# Reading a binder interface on an Imm-5-like domain

The most distinctive residue in this binding site is a lone tryptophan, set among a crowd of histidines and arginines. A binder here has to offer something greasy to the one and something suitably charged or polar to the others. The target is an Imm-5-like domain-containing protein from Bacillales, and the sequence used may be one domain of it. The binder is a 79-residue minibinder.

Target sequence: MISKPKIKIVDDMKLRNEIVDNTELLDQIELAKWAIDAAERVLPYLEQEFPQDEKVLNGIRIIELWQNQEATVHQVRKAGFKVHELARECKKETAKAAARAIGHAIAVGHMRGHAMVATDYVIKTMNLAFNNELNKATEEREWQLHRLHKFIQDCKFE

Starting binder sequence: DAFTPEDEEELAILYAILALNSPGGADDDDDDADRPPKGIVSEEVDEKSYNRVFEIHNRAVAKRRRRYRRSNGSSSSSQ

Here is the predicted structure of the unmutated complex.
């Protein structure tokens, strides 16, 4: 479990710690769904440079197939690599962070630990977009936690 | 803890196998995140190892979720 961020971010650490604890209540498929939901919130920043990029669309399709046991871990890894390749091509740092968030959200299909990395890159995107304003990080972590609680409570449909 | 000692030992072996095939192990830098696996183990062994890690973790999650429901969501079990 990743209890500290692996990247440098300005963050609400109380909320982040609560999120870490609650992610331990989700299985890997639920974590993948949650991480994709979180990363998609910053997708518009990536789309400023690469609107409707086929690597992003394919990556989201592949992780959805994996969630339904219709894709392999290797397909997930390859799709994630393509999104990280797109991140390297980004000229704006906000777009790059958003691409990393999406790439790591896809990567949850091969290792559950990518979920926290993905949501940390969402916070990095907010740091860059809003001049490191802590209130923007707090608002985003509140959304992430609220969404996480819905997965914890909504187990009957899975 | 939700892991048995046997689970912890198996995970350690599985993570060692996956680390052999990984360019940087855990995601410790952006360049490592977008590199292909080294190919030291066969694709079949690599896939089975990830799937076994998935199974062990999901079993532990199921245990944690049952404890959580007893503590926070299921007051009827205490009454």
């Amino acid at each position: 479990m990743i209890s500290k961020p692996k990247i440098k971010i300005v963050d609400d650490m109380k909320l982040r710690n609560e999120i870490v604890d609650n992610t331990e209540l989700l299985d890997q498929i639920e974590l993948a769904k949650w991480a994709i939901d979180a990363a998609e919130r910053v997708l518009p920043y990536l789309e400023q440079e690469f609107p409707q990029d086929e690597k992003v669309l394919n990556g989201i399709r592949i992780i959805e197939l994996w969630q339904n046991q219709e894709a392999t871990v290797h397909q997930v890894r390859k799709a994630g690599f393509k999104v990280h390749e797109l991140a390297r091509e980004c000229k704006k740092e906000t777009a790059k962070a958003a691409a990393r968030a999406i790439g790591h959200a896809i990567a949850v299909g091969h290792m559950r630990g990518h979920a926290m990395v993905a949501t940390d890159y969402v916070i990095k995107t907010m740091n860059l977009a809003f001049n490191n304003e802590l209130n923007k990080a707090t608002e985003e972590r509140e959304w992430q936690l609220h969404r996480l609680h819905k997965f914890i409570q909504d187990c009957k449909f899975e | 803890d939700a892991f048995t000692p046997e689970d912890e030992e198996e995970l350690a072996i599985l993570y060692a196998i996956l680390a052999l095939n990984s360019p940087g192990g855990a995601d410790d830098d952006d360049d490592d995140a977008d590199r292909p696996p080294k190919g030291i183990v066969s694709e079949e062994v690599d896939e089975k190892s990830y799937n076994r890690v998935f199974e062990i973790h999901n079993r532990a999650v199921a245990k944690r979720r049952r404890r959580y429901r007893r503590s926070n969501g299921s007051s009827s079990s205490s009454q």

Every structure and every outcome below is computed by a structure prediction model; no assay has measured any of it.

In the starting model, helix 2 of the binder does most of the work. Phe54 covers the target's Trp66, Gln28 and Ile29. Tyr50 sits against the target's Val73, Arg77, His110 and Met111, while Glu43, Asp46 and Glu47 face its His74 and Arg77 region. Further along, Arg65 pairs with the target's Glu30. The loop before helix 2 adds acids near the target's arginines. All replacements below are in the binder, and each mutant is compared with the parent sequence, meaning the best design so far.

## The loop and the first half of helix 2

The first mutant combines P37Q, in the loop, with Y50E, in helix 2. Its predicted effect is strongly negative, and the parent sequence stays. In the parent, Pro37 rests on the target's Arg77 and Phe81, and Tyr50 fills its four-residue patch. The model no longer places the mutant with confidence, so its contacts can't be read. Glutamate gives up the aromatic ring of Tyr50, which may hurt, but the two replacements aren't separated.

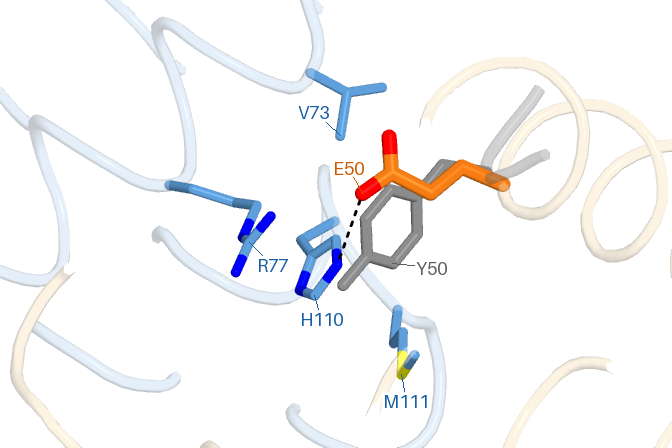
Close-up of Y50E with the old side chain in gray, the new one in orange and the target's Val73, Arg77, His110 and Met111 in blue. Each close-up shows one of several predicted models, with close polar atoms joined by dashes; the text follows the consensus of the predictions, so the two can differ.

The next mutant pairs D30A, in the loop, with Y50N. It ranks lower than the parent sequence, which is kept. Asp30 starts with a salt bridge to the target's Arg100 and a hydrogen bond to its Tyr121; Ala30 holds no steady contact. Asn50 still reaches the target's Val73 and gains a hydrogen bond to His110, but leaves Arg77 and Met111. Losing both a charge and an aromatic ring plausibly explains the drop, though not which loss matters more.

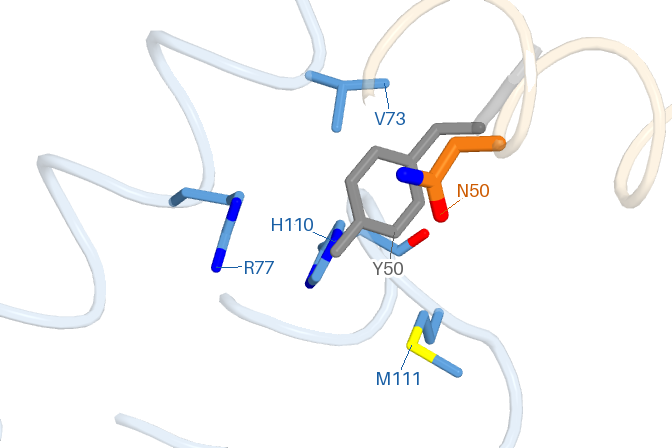
Close-up of Y50N with the target's Val73, Arg77, His110 and Met111.

E43L and Y68F, both in helix 2, come next. Predicted affinity decreases, and the parent sequence doesn't change. Glu43 lies against the target's His74, whereas Leu43 only grazes Arg77. Phe68 keeps the contacts Tyr68 had with the target's Leu25 and Ile152. The whole pose shifts: the binder's Ser22 gains hydrogen bonds to the target's His110 and His114, while Asp30 loses its contacts with Arg100 and Tyr121. The likelier weak point is Leu43, which can't offer a negative charge to this basic patch, but that is an inference from a double mutant.

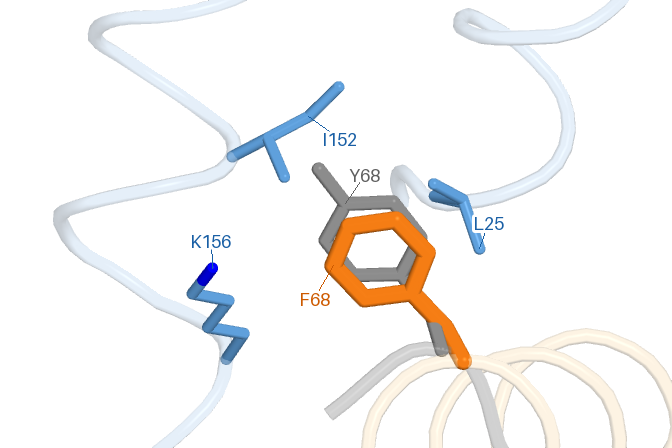
Close-up of Y68F with the target's Leu25, Ile152 and Lys156.

## The acids of helix 2 and its far end

This mutant carries four replacements: R35F in the loop, and E43F, E47H and V61H in helix 2. Together they are predicted to be very damaging, so the parent sequence stands. Arg35 hardly meets the target to begin with. Glu47 hydrogen-bonds to the target's His74 and to the backbone of Val73 and His74, and Val61 nestles against Leu25, Leu26 and Asp27. No reliable pose emerges for the mutant. Removing two acids beside a basic patch is a plausible cause, but the blame can't be divided among four changes.

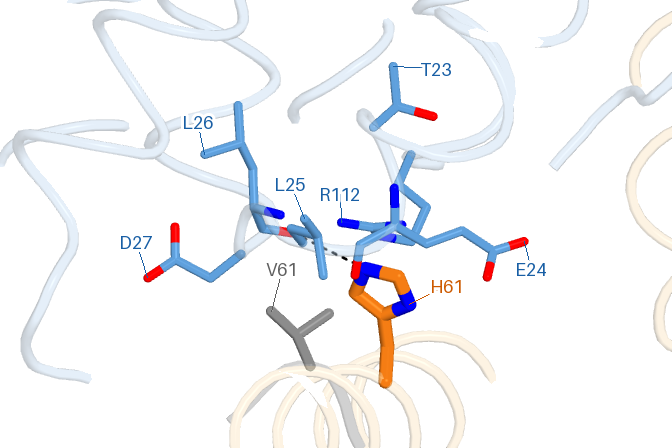
Close-up of V61H with the target's Thr23, Glu24, Leu25, Leu26, Asp27 and Arg112.

R65D, near the far end of helix 2, is a single replacement. It ranks far lower, and the parent sequence remains. Arg65 forms a salt bridge with the target's Glu30 and hydrogen bonds to the backbone of Leu25, Phe151 and Ile152. With Asp65 the model loses its confident placement. Here the effect belongs to one residue, and a likely reason is charge: aspartate would put a negative group where the target already has one.

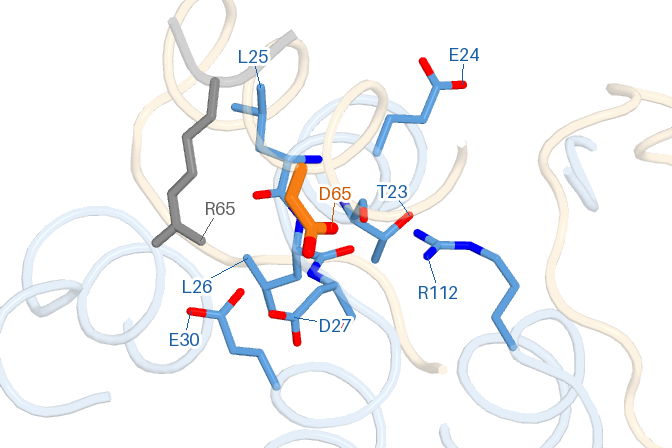
Close-up of R65D, laid onto the earlier design's pose, with the target's Thr23, Glu24, Leu25, Leu26, Asp27, Glu30 and Arg112.

D46T, in the first half of helix 2, is another lone replacement. It ranks higher, and the mutant becomes the parent sequence. This is surprising at first, because Asp46 has a salt bridge with the target's Arg77 and a hydrogen bond to His74, while Thr46 makes only slight contact with Arg77. In the new model, however, the binder's Glu43 takes up the salt bridge with Arg77. One acid on that arginine may be enough, though this accounts for the lack of harm better than for the gain.

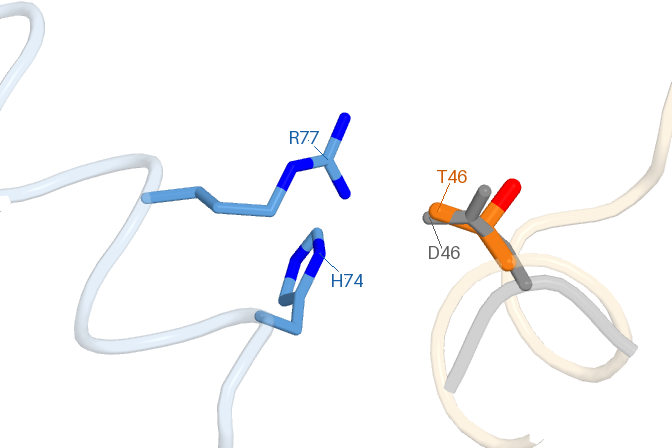
Close-up of D46T with the target's His74 and Arg77.

## Around the tryptophan

The following mutant combines D32A and K38R in the loop with F54M and S71A in helix 2. The predicted effect is neutral, so the parent sequence carries on. Residues 32, 38 and 71 make no steady contact before or after. Met54 stays on the target's Gln28 and Trp66 but leaves Ile29. A flexible, nonpolar side chain seems able to stand in for phenylalanine against the tryptophan.

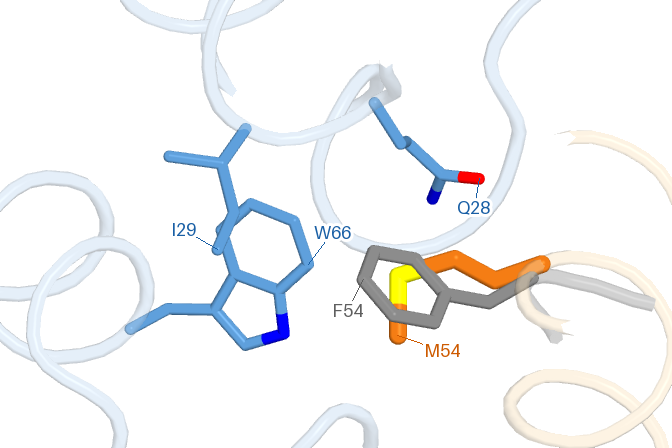
Close-up of F54M with the target's Gln28, Ile29 and Trp66.

D31A, in the loop, is then tried together with F54Y. The mutant ranks level with the parent sequence, which is retained. Asp31 has a salt bridge with the target's Arg100 that Ala31 can't make. Tyr54 keeps Gln28 and Trp66 and, like methionine, lets Ile29 go. The added hydroxyl appears acceptable here, presumably because the aromatic ring is still present.

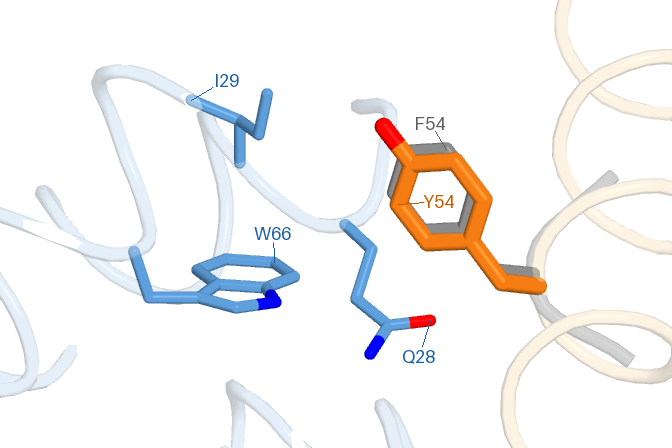
Close-up of F54Y with the target's Gln28, Ile29 and Trp66.

Four helix 2 replacements follow: T46E, N51L, H57Q and S71A. As a set they are predicted to be tolerated, without gain, and the parent sequence holds. Glu46 forms a salt bridge with the target's Arg77 just as Glu43 loses its own, so one acid replaces another. Leu51 now rests on Val73, which Asn51 scarcely met. Gln57 lies against Arg112 as His57 did. The exchange of acids may be why little changes overall.

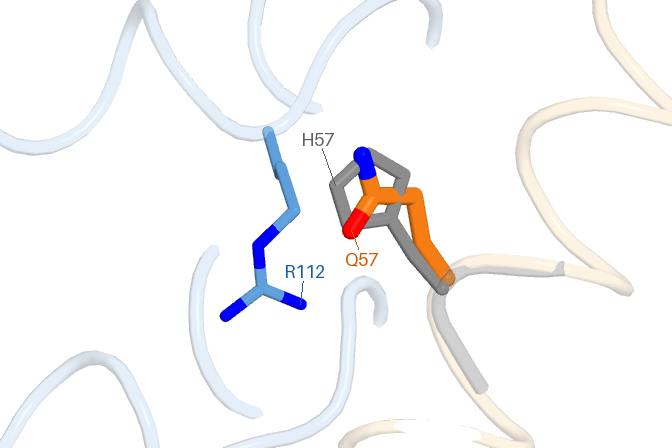
Close-up of H57Q with the target's Arg112.

## Back to the acids and the loop

E43H and E47Q both alter acids in helix 2. Predicted affinity decreases, and the parent sequence is unchanged. His43 keeps its hydrogen bond to the target's His74 but has no salt bridge with Arg77. Gln47 makes only marginal contact with Thr72, Val73 and His74, losing the hydrogen bonds Glu47 made to the backbone. Both changes remove negative charge near a basic patch, a reasonable explanation for the decline.

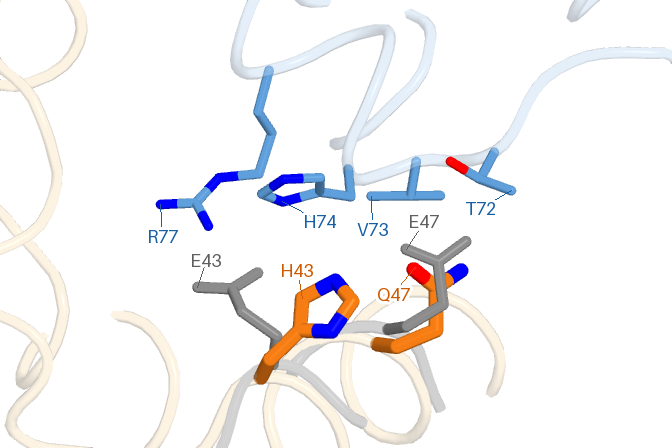
Close-up of E47Q and E43H with the target's Thr72, Val73, His74 and Arg77.

D30L, in the loop, is tested alone. It makes no clear difference to the predicted ranking, so the parent sequence stays. In this parent, Asp30 has a salt bridge with the target's Arg88, and Leu30 has no steady contact at all. The salt bridge may simply add little, as other acids lie nearby in the loop.

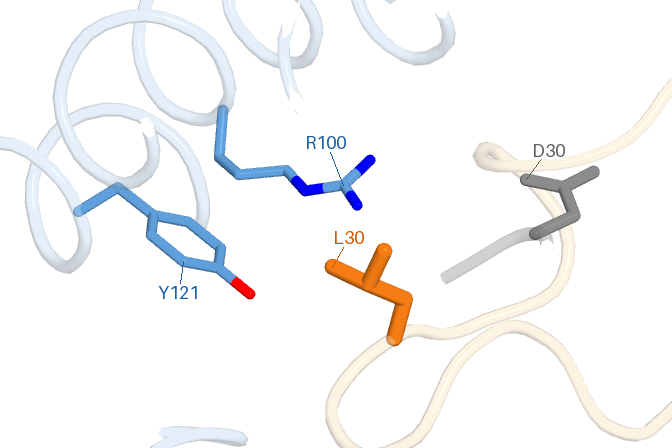
Close-up of D30L, with the old binder laid onto the new pose, and the target's Arg100 and Tyr121.

D34E, also in the loop, comes with F54L. This pair is predicted to be neutral, and the parent sequence is kept. Glu34 settles on the target's Phe81 and His84, where Asp34 had only fleeting contacts. Leu54 holds on to Gln28 and Trp66 and drops Ile29, repeating the pattern of methionine and tyrosine. Retaining the charge at 34 and a nonpolar side chain at 54 fits the unchanged result.

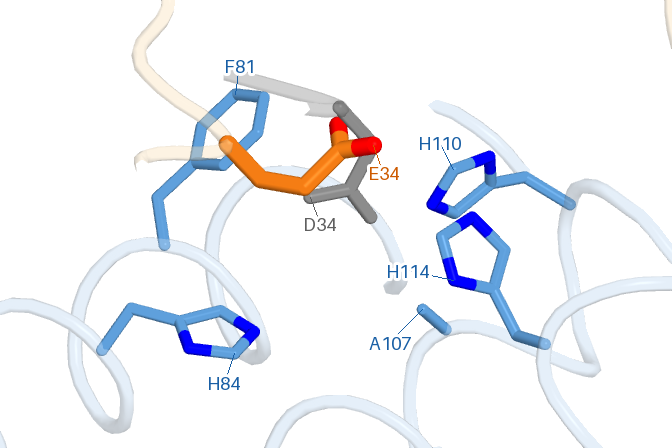
Close-up of D34E with the target's Phe81, His84, Ala107, His110 and His114.

## The loop's greasy side and the centre of helix 2

The next mutant has D28L, D30P and A33M in the loop, and V53I in helix 2. The set is predicted to be advantageous and becomes the parent sequence. Leu28 reaches the target's Gly113 and His114, Met33 covers Phe81 and His84, and Ile53 lies against Met111; the residues they replace have little or no contact. Pro30 gives up the salt bridge with Arg88. More nonpolar surface at the interface probably helps, but the contributions aren't separated, and the pose also shifts.

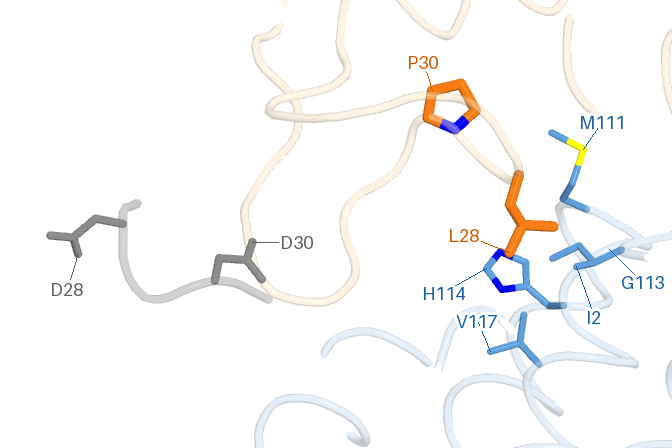
Close-up of D28L and D30P, with the old binder laid onto the new pose, and the target's Ile2, Met111, Gly113, His114 and Val117.

Y15I in helix 1, M33I in the loop, and Y50N and A62Y in helix 2 make up another mutant. It ranks far lower, leaving the parent sequence in place. Ile15 loses the target's Met111, and Asn50 keeps only Val73 of Tyr50's four partners. Ile33 matches Met33 on Phe81 and His84, and Tyr62 gains a hydrogen bond to Asp27. The loss of two aromatic side chains is a likely contributor.

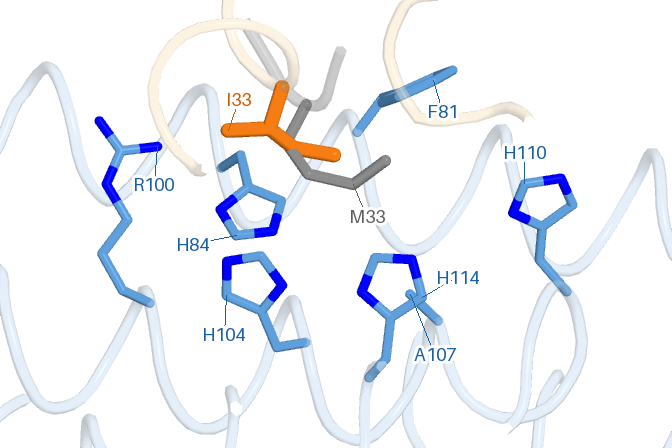
Close-up of M33I with the target's Phe81, His84, Arg100, His104, Ala107, His110 and His114.

T46Y and Y50M sit close together in helix 2. Their combined predicted effect is strongly negative, and the parent sequence survives. Tyr46 gains contacts with the target's Arg77 and His110, including a hydrogen bond to the latter. Met50 keeps Val73, His110 and Met111 but not Arg77, and Glu43 loses its salt bridge with that arginine. Contacts alone don't account for so large a drop.

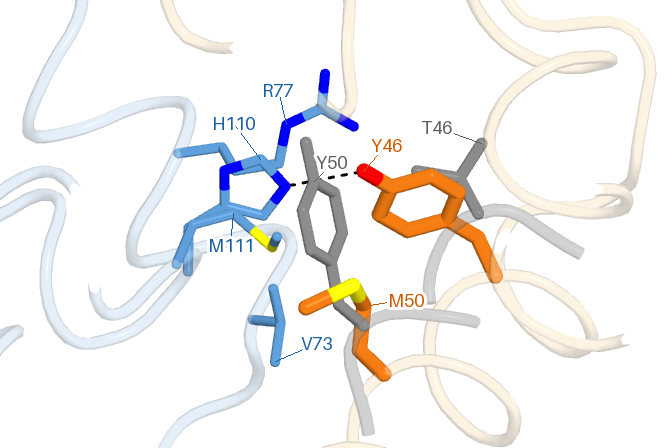
Close-up of Y50M and T46Y with the target's Val73, Arg77, His110 and Met111.

H57Q returns, in helix 2, this time with S74L in the tail. The mutant ranks higher and becomes the parent sequence. Gln57 rests on the target's Arg112, as His57 did, and Leu74 loses a glancing touch on Gln153. Glutamine is polar and uncharged, so it may suit a neighbouring arginine better than histidine, which can carry a positive charge. The contacts barely explain the gain, and S74L may share in it.

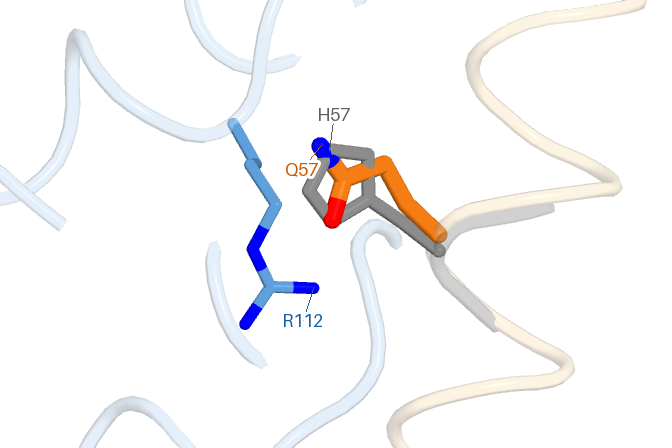
Close-up of H57Q with the target's Arg112.

## The whole interface

That last mutant is the best design overall, and it ranks far higher than the starting one. It differs by D28L, D30P, A33M, D46T, V53I, H57Q and S74L.

Final binder sequence: DAFTPEDEEELAILYAILALNSPGGADLDPDDMDRPPKGIVSEEVTEKSYNRIFEIQNRAVAKRRRRYRRSNGLSSSSQ

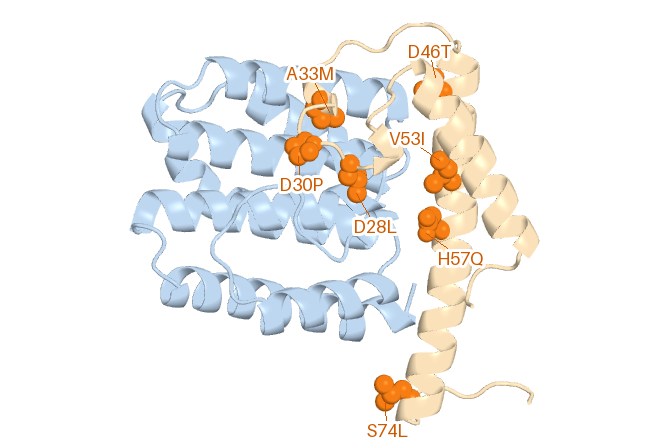
The whole final complex, with the target in pale blue, the binder in pale orange and the side chains that differ from the start as orange spheres.

## What this target wants from a binder

The predictions favor a helix that changes character along its length. At its start, they favor acids at 43 and 47, facing the target's His74 and Arg77; every mutant that neutralizes either one ranks lower, though always alongside other changes. Position 46 needs no acid: threonine does better than aspartate, and glutamate is tolerated in company.

In the middle, tyrosine at 50 is the safest choice. Glutamate, asparagine and methionine all appear in lower-ranking mutants, never alone. Position 54, over Trp66, is more forgiving: phenylalanine, methionine, tyrosine and leucine all seem to serve. Glutamine at 57 looks at least as good as histidine beside Arg112.

At the far end, the clearest single lesson is to keep the positive charge at 65, opposite the target's Glu30, and to avoid an acid there. In the loop, the predictions favor nonpolar side chains at 28 and 33, with the caution that they were introduced together, while aspartate at 30 appears dispensable once threonine is at 46. Finally, extra contacts are no guarantee: tyrosine at 46 gains several in a mutant that still ranks far lower.